# Side-chain changes in a minibinder against a DUF3617 domain-containing protein

The target was a DUF3617 domain-containing protein from Alphaproteobacteria; the sequence used may represent a single domain of it.

Target sequence: MRAVFLPIVLGILASPASAQSLQVVGYSGYLGEWELTATVTETASGPIKEYSGPLTMKHIGVCTQDGPEEKTGEMRFQVSASSSQLNATFSLPGVECTYSGRLSDSYTGTMKCPDRQAVPLKLWLR

The site lay across several β-strands and their neighboring loops. The binder was a 63-residue miniprotein with three helices.

Starting binder sequence: SVEGFKEHLKRIKKYLTLKEFEEMLEFLLENFAESAKESEENRRIYETAQEALEEVKEERRRQ

Predicted complex (target, then binder):
Amino acid sequence: MRAVFLPIVLGILASPASAQSLQVVGYSGYLGEWELTATVTETASGPIKEYSGPLTMKHIGVCTQDGPEEKTGEMRFQVSASSSQLNATFSLPGVECTYSGRLSDSYTGTMKCPDRQAVPLKLWLR
Amino acid sequence: SVEGFKEHLKRIKKYLTLKEFEEMLEFLLENFAESAKESEENRRIYETAQEALEEVKEERRRQ
């Protein structure tokens, strides 16, 4: 009788990739006076990838003040494998803003909020 | 104010990489160029951003 030891090959278990997070950093306004930060996760995969997560926007003025004004909400955005464009929605208390940016070294574009003039917004995904 | 803007740039620089800071300064200069023509304070803010950009370009060149 021959005992056959089957080698147990432990395959590398690939973790599900669906929970990977990204950090978003941005500056908005003509002097970069609004700082945007968000932690987003992929919520849809395919030809168009969707991300969402908590958003913080801080007004960091060019003059000294007591602490910056801060607003919290949600950022959602879509990127396509076939284009360099990022489209986003910023949901803040009582207002929803939109963004369209194009990738070169980072995303550069404009943010539009209701009843406000569109402002420049630059974003980095980290 | 010019002094406030200088402090603002120092805070941003700590949060960004040198490459990101250079990119941000170029973006600001493009967007503020017309405003710089409207007052002496705005012109000095613009010049402050220009000086910061030249400094960061030199700092990156040395790396």

The target's strands presented Tyr27, Pro120, Lys122, Trp124 and Arg126, and its loops supplied Tyr30, Leu31, Gly32 and Ile60. The starting binder met this surface with helix 1, helix 2 and the loop between them.

Every structure and binding effect described here was computed, not measured. A script chose the changes, and each mutant was compared with the parent sequence, meaning the best design up to that point.

## F27R and N31R

Together, F27R and N31R were predicted to destabilize the complex severely. In the parent sequence, Phe27 on helix 2 lay against the target's Thr108, Pro120, Leu121 and Lys122, while binder Asn31 met the target's Tyr30 and Pro120.

The mutant could not be placed reliably on the target, so its contacts were unknown. Two long, positively charged side chains may have been hard to accommodate near the target's Lys122. Neither change was kept.

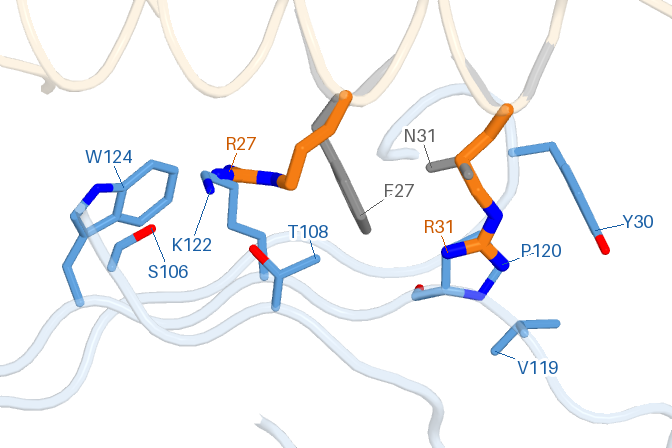
F27R and N31R laid onto the parent's pose near target Tyr30, Pro120 and Lys122, with old side chains in gray, new ones in orange and target residues in blue. Only one of the repeated predictions is pictured each time, with dashes for its possible hydrogen bonds; only those that persist from model to model count as bonds in the text.

## K19Y and N31L

The sequence containing K19Y and N31L was modelled to bind the target far more loosely. On helix 2 of the binder, Lys19 had only grazed the target's Asp105, and Asn31 had rested on the target's Tyr30 and Pro120.

Both replacements were more hydrophobic, but no dependable binding pose emerged, so contacts could not explain the loss or assign it to either change. The parent sequence stood.

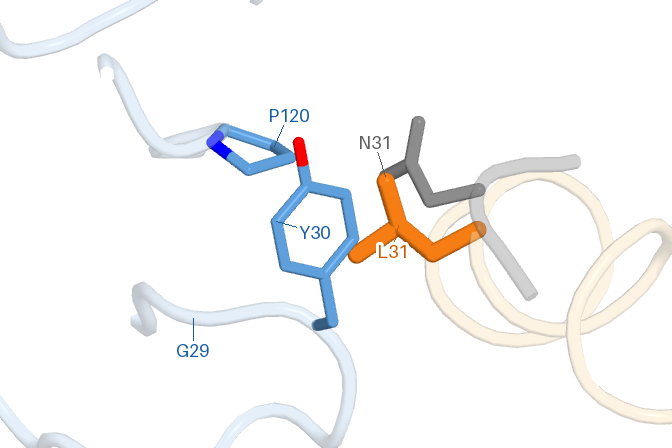
N31L beside the target's Gly29, Tyr30 and Pro120.

## M24I

The predicted affinity with M24I roughly equalled that of the parent sequence. Binder Met24, on helix 2, had touched the target's Tyr27 and Trp124. The shorter, branched isoleucine kept Trp124 and exchanged Tyr27 for the target's Lys122.

Elsewhere, binder Arg11 reached the target's Ile60 but also approached the like charge of its Lys58. These gains and losses may have balanced, and methionine was retained.

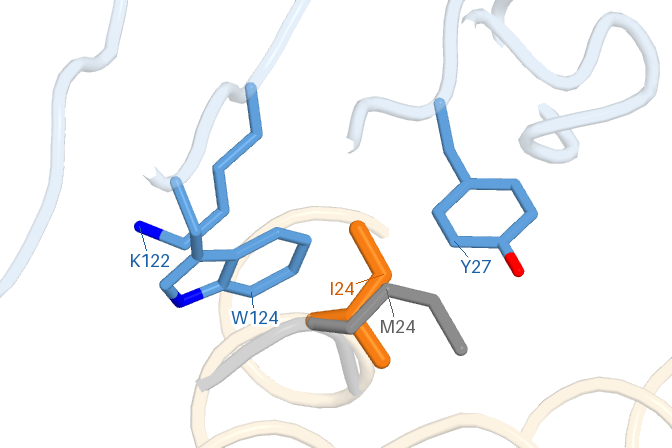
M24I with the target's Tyr27, Lys122 and Trp124.

## S35F and A49I

S35F with A49I was predicted to stabilize the complex greatly. Binder Ser35, on helix 2, had made no lasting contact, whereas Phe35 reached the target's Tyr30. Binder position 49, on helix 3, stayed largely clear of the target as either alanine or isoleucine. Binder Arg11 also settled against the target's Ile60.

Covering the tyrosine ring with another aromatic ring was a plausible source of the gain, although Ile49 might have helped through the binder's own fold. Both changes were carried forward into the new parent sequence.

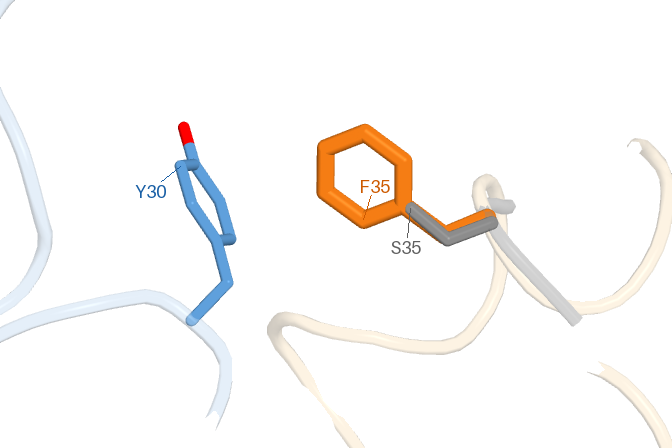
S35F next to the target's Tyr30.

## F27R and N31R with Phe35 and Ile49 present

When F27R and N31R were made in the new parent sequence, the mutant was again predicted to bind far more loosely. Binder Phe27 and Asn31 had still flanked the target's Pro120, and the arginine pair once more left no trustworthy pose. The added contact with the target's Tyr30 was apparently not enough to offset their bulk or charge. The pair was dropped.

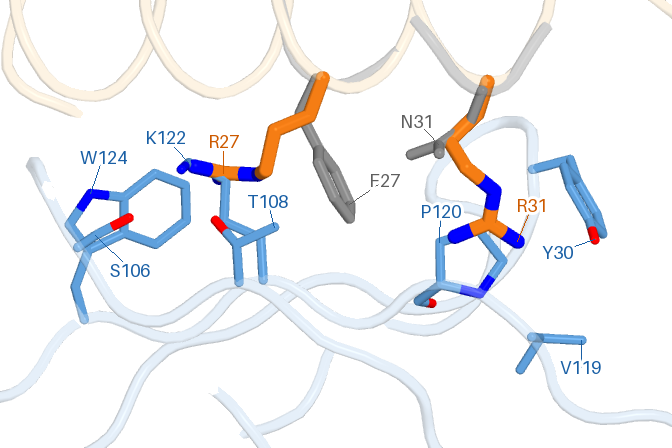
F27R and N31R overlaid on the parent's pose, near the target's Tyr30, Thr108, Pro120 and Lys122.

## F5L and I12N

The computed affinity with F5L and I12N trailed far behind that of the parent sequence. On helix 1, binder Phe5 had leaned on the target's Leu31, and the smaller leucine lost that contact. Binder Asn12 still lay against the target's Tyr27, as Ile12 had.

Setting a polar amide on the ring may have cost hydration without returning a hydrogen bond, but the two changes were not tested separately. Neither was kept.

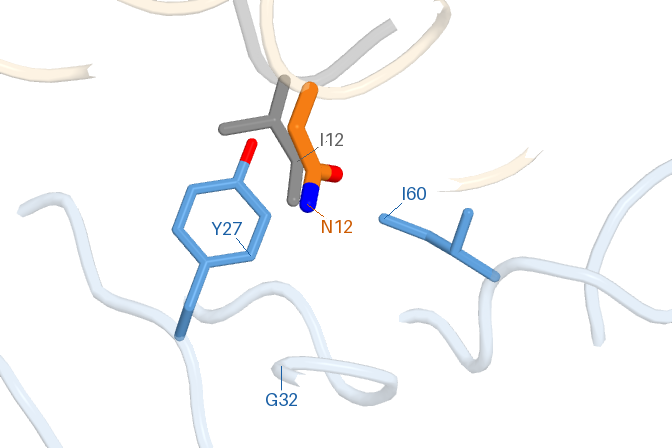
I12N among the target's Tyr27, Gly32 and Ile60.

## L28K

L28K strongly destabilized the modelled complex. Binder Leu28, on helix 2, had made a nonpolar contact with the target's Leu31. Lysine instead hydrogen-bonded to the target backbone at Ser28 and Tyr30, lay against its Gly29 and formed a salt bridge with its Glu33.

Meanwhile, binder His8 lost its hydrogen bonds to the target backbone at Leu31 and Gly32, and binder Leu16 left the target's Trp124. Satisfying the new charge seemed to disturb the wider interface, at a cost the added polar contacts did not repay. Leucine stayed.

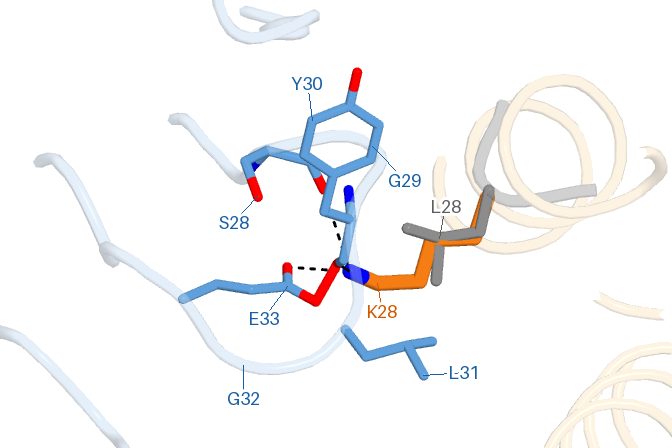
L28K beside the target's segment from Ser28 to Glu33.

## F27Y

The sequence containing F27Y was predicted to bind more loosely. Binder Tyr27 kept the phenylalanine's contacts with the target's Thr108, Pro120 and Lys122, lost its Leu121, and hydrogen-bonded to the target backbone at Gly109. The hydroxyl may have displaced the ring, or cost more to strip of water than the new bond returned. The change was set aside.

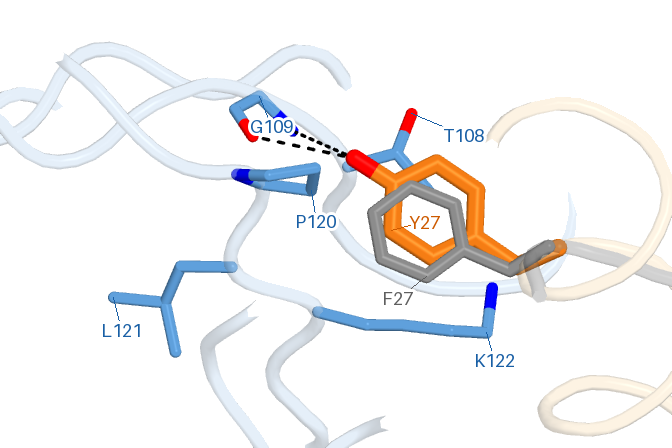
F27Y with the target's Thr108, Gly109, Pro120, Leu121 and Lys122.

## L16Q

The predicted affinity with L16Q fell far short of that of the parent sequence. Binder Leu16, in the loop after helix 1, had nestled against the target's Tyr27 and Trp124. Glutamine only brushed those rings and the target's Arg126, although binder His8 gained a contact with the target's Gly61.

As a single change, this suggested that the aromatic patch favored a close-fitting aliphatic side chain over a polar one. Leucine was retained.

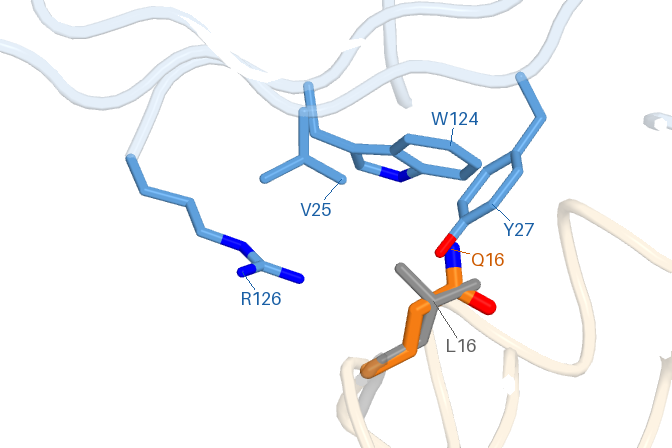
L16Q near the target's Val25, Tyr27, Trp124 and Arg126.

## N31R

N31R alone was predicted to destabilize the complex. Binder Arg31 touched the target's Tyr30 and Pro120 just as asparagine had, so the contacts did not explain the decline. The loss was milder than with both arginines, implying that F27R had added to the damage in that pair. Asparagine stayed.

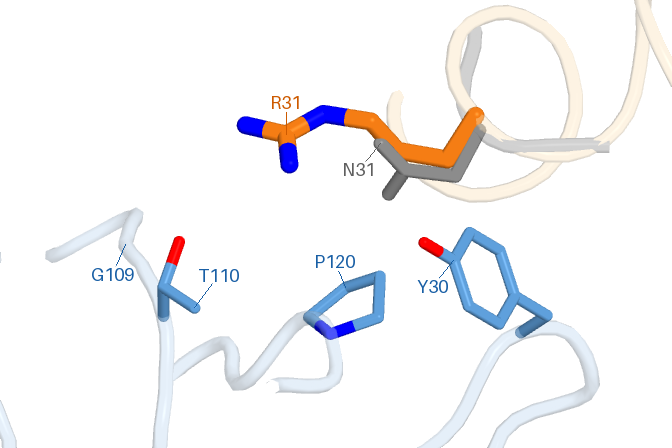
N31R with the target's Tyr30, Gly109, Thr110 and Pro120.

## F5I and L28M

The sequence containing F5I and L28M was modelled to bind about as tightly as the parent sequence. Binder Phe5 and Leu28 had both rested on the target's Leu31. Met28 preserved that contact, while Ile5 scarcely reached it.

Methionine appeared to be a workable nonpolar substitute at binder position 28, and the ring at position 5 seemed dispensable, unless opposing effects had cancelled. The parent sequence was unchanged.

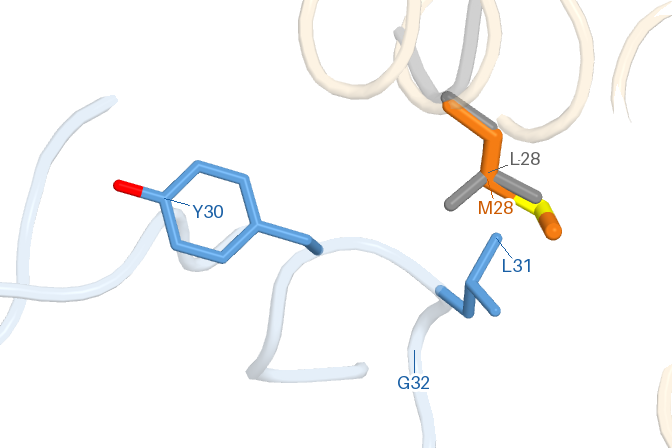
L28M beside the target's Tyr30, Leu31 and Gly32.

## H8F and I45M

With H8F and I45M, predicted affinity lagged far behind that of the parent sequence. Binder His8, on helix 1, had hydrogen-bonded to the target backbone at Leu31 and Gly32 and touched its Ile60. Phenylalanine lay against the target's Gly32 and Ile60 but had no ring nitrogens to make those bonds.

On helix 3, binder Met45 only skimmed the target's Leu31, which Ile45 had contacted, and binder Phe5 lost that residue too. Either the missing bonds or the poorer cover of Leu31 could have mattered. Both changes were discarded.

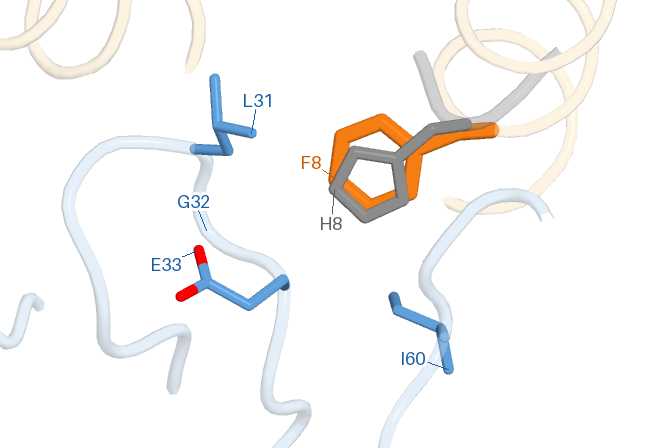
H8F with the target's Leu31, Gly32, Glu33 and Ile60.

## E20Y and L28V

E20Y with L28V greatly destabilized the predicted complex. Binder Glu20, on helix 2, had touched the target's Trp124 and formed a salt bridge with its Arg126; the uncharged tyrosine kept only the tryptophan contact. Binder Val28 still met the target's Leu31.

Binder Glu23 and Glu26 also drew away from the target's Asp105, and binder Asn31 from the target's Tyr30. The lost salt bridge was a likely cost, though valine's shorter reach and lower helix propensity could have contributed. Neither change was kept.

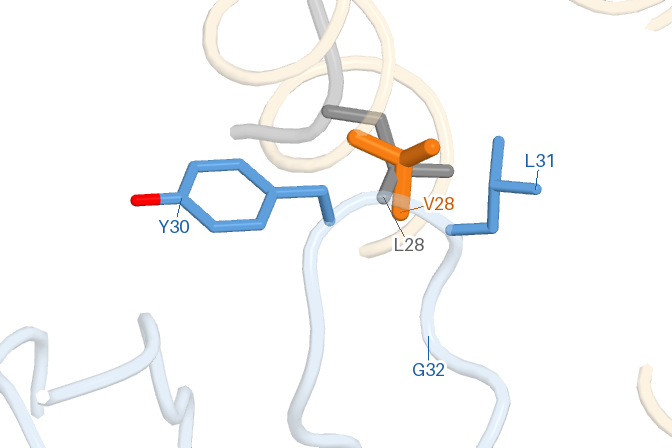
L28V beside the target's Tyr30, Leu31 and Gly32.

## G4M and F35R

The sequence containing G4M and F35R was computed to bind far more loosely. Binder position 4, on helix 1, remained marginal, trading a faint contact with the target's Val62 for faint ones with its Ile60 and Pro68. Binder Arg35 still lay on the target's Tyr30.

However, binder Phe27, Leu28 and Asn31 moved onto the target's Gly29, while binder His8 lost its bonds to the target backbone and binder Arg11 left the target's Ile60. This suggested a shifted pose that either change might have caused. The parent sequence stood.

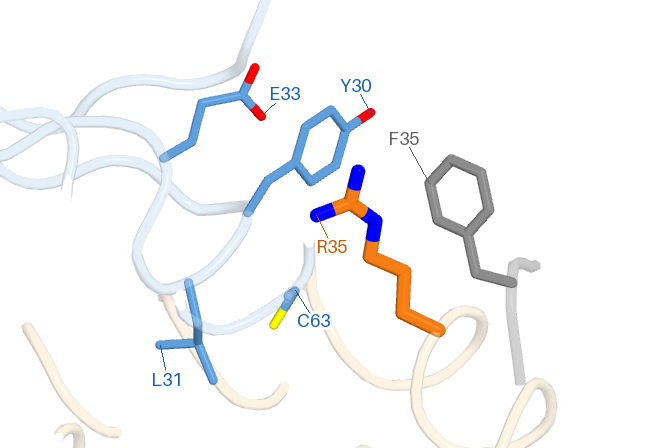
F35R near the target's Tyr30, Leu31, Glu33 and Cys63.

## H8W and Y15L

The affinity predicted for H8W with Y15L was far below that of the parent sequence. Binder Trp8 touched the target's Gly32 and Val62 and hydrogen-bonded to its Glu35, giving up histidine's bonds to the loop backbone. Further along helix 1, binder Leu15 only grazed the target's Tyr27 and Arg126, whereas the backbone of Tyr15 had bonded to that arginine.

Binder Leu28 also slipped from the target's Leu31 to its Gly29. The bulky indole may have fitted the loop poorly, but its effect was not isolated. The pair was rejected.

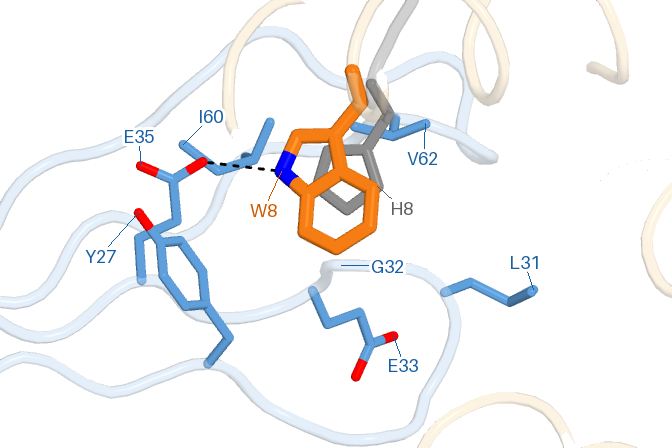
H8W among the target's Leu31, Gly32, Glu35, Ile60 and Val62.

## Y15V

Y15V was predicted to stabilize the complex. The binder backbone at position 15 hydrogen-bonded to the target's Arg126 with either side chain, so the contacts did not account for the gain. The compact valine may simply have been easier than tyrosine to accommodate beside the strands. Y15V was carried forward, joining S35F and A49I in the parent sequence.

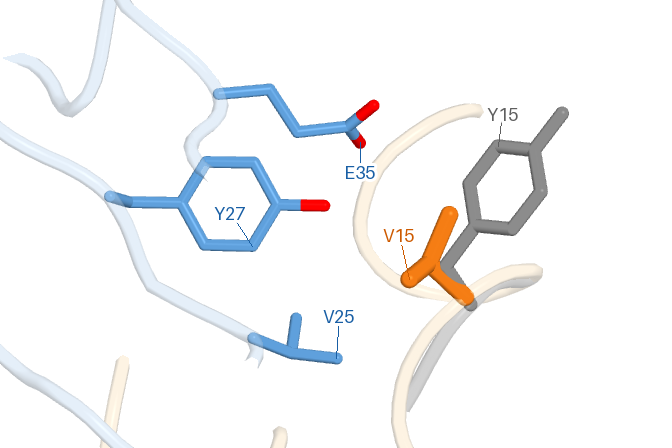
Y15V near the target's Val25, Tyr27 and Glu35.

## F27G and F35L

The sequence containing F27G and F35L was predicted to bind with essentially unchanged tightness. Binder Gly27 gave up the ring's contacts with the target's Thr108, Pro120, Leu121 and Lys122, while binder Leu35 took over from phenylalanine on the target's Tyr30.

The broad footprint of binder Phe27 therefore seemed to contribute little, unless the leucine compensated for its removal. Neither change was adopted.

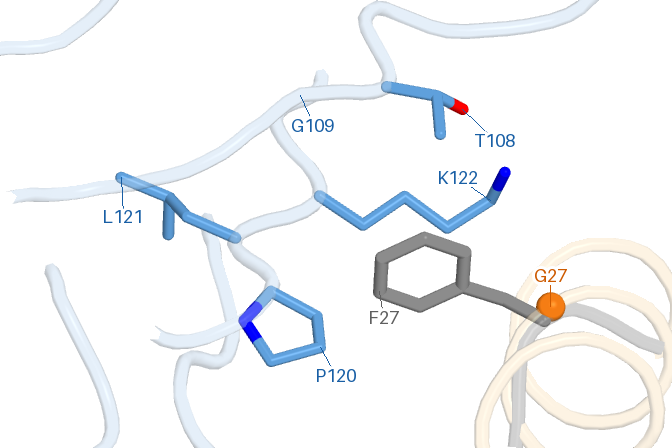
F27G opposite the target's Thr108, Gly109, Pro120, Leu121 and Lys122.

## L16Y and F32L

The modelled affinity with L16Y and F32L trailed that of the parent sequence by a wide margin. Binder Tyr16 left the target's Tyr27 and Trp124, where leucine had sat, and instead touched its Val25 and hydrogen-bonded to its Glu35. On helix 2, binder Leu32 kept the phenylalanine's contact with the target's Leu31.

Binder His8 lost its bonds to the target's loop backbone and its contact with Ile60, bonding to the target's Tyr27 instead, and binder Arg11 formed a salt bridge with the target's Glu35. Tyrosine may have been too large for the leucine's place and shifted helix 1, although F32L could also have contributed. Neither change was kept.

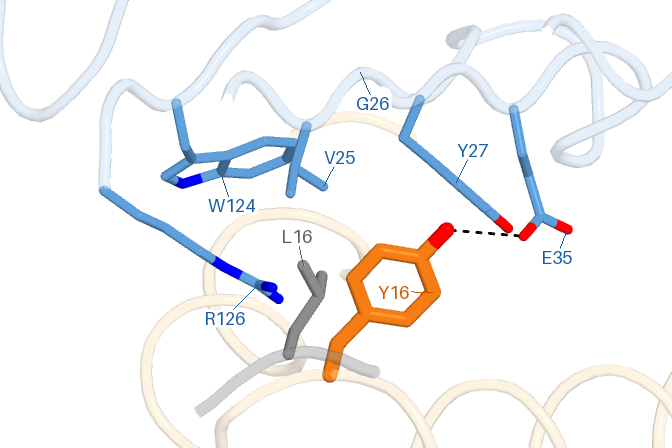
L16Y among the target's Val25, Tyr27, Glu35, Trp124 and Arg126.

## F27T

F27T left the predicted stability of the complex about the same. Of the phenylalanine's partners, binder Thr27 kept only the target's Lys122, to which it also hydrogen-bonded. Binder His8 gained a contact with the target's Val62. This single change supported the inference that binder position 27 did not need an aromatic ring, but it offered no advantage and was not kept.

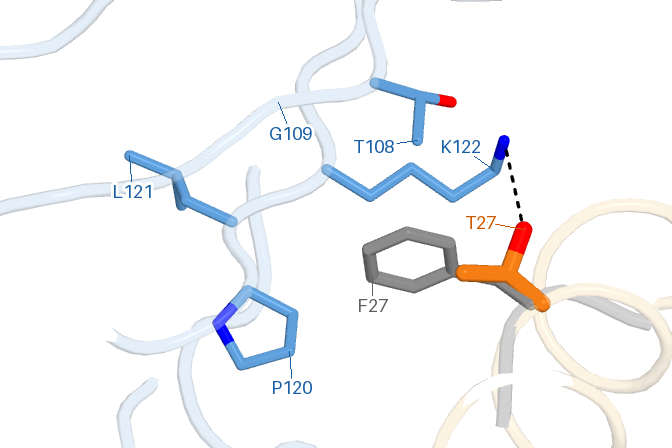
F27T with the target's Thr108, Gly109, Pro120, Leu121 and Lys122.

## The final sequence and what the target favored

The best design in the series carried Y15V, S35F and A49I. It ranked far above the starting binder, and its interface was predicted with confidence.

Final binder sequence: SVEGFKEHLKRIKKVLTLKEFEEMLEFLLENFAEFAKESEENRRIYETIQEALEEVKEERRRQ

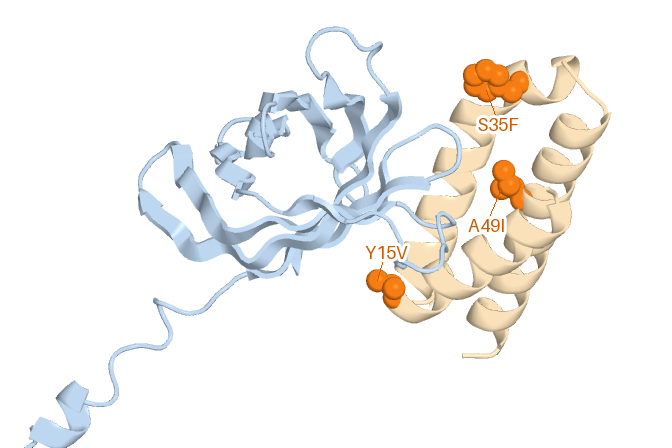
The whole final complex, with the target in pale blue, the binder in pale orange and the side chains changed by Y15V, S35F and A49I as orange spheres.

The predictions favored nonpolar cover for two patches. The target's Tyr27 and Trp124 were covered by binder Ile12, Leu16 and Met24, and its Tyr30 and Leu31 by binder Phe5, Leu28, Phe32, Phe35 and Ile45. Single changes gave the clearest warnings, against glutamine at binder position 16 and lysine at 28. Isoleucine was tolerated at 24, as were methionine at 28 and leucine at 35 in paired changes.

Among polar contacts, the predictions favored keeping binder His8 on the target backbone at Leu31 and Gly32, and binder Glu20 beside the target's Arg126, though neither was changed alone. Every mutant seen to lose those histidine bonds fared far worse, even when it gained other hydrogen bonds or a salt bridge.

At binder position 15, the predictions preferred compact valine to tyrosine. Position 27 accepted phenylalanine or a small residue, whereas tyrosine there, and arginine at 31 alone or together with arginine at 27, were best avoided.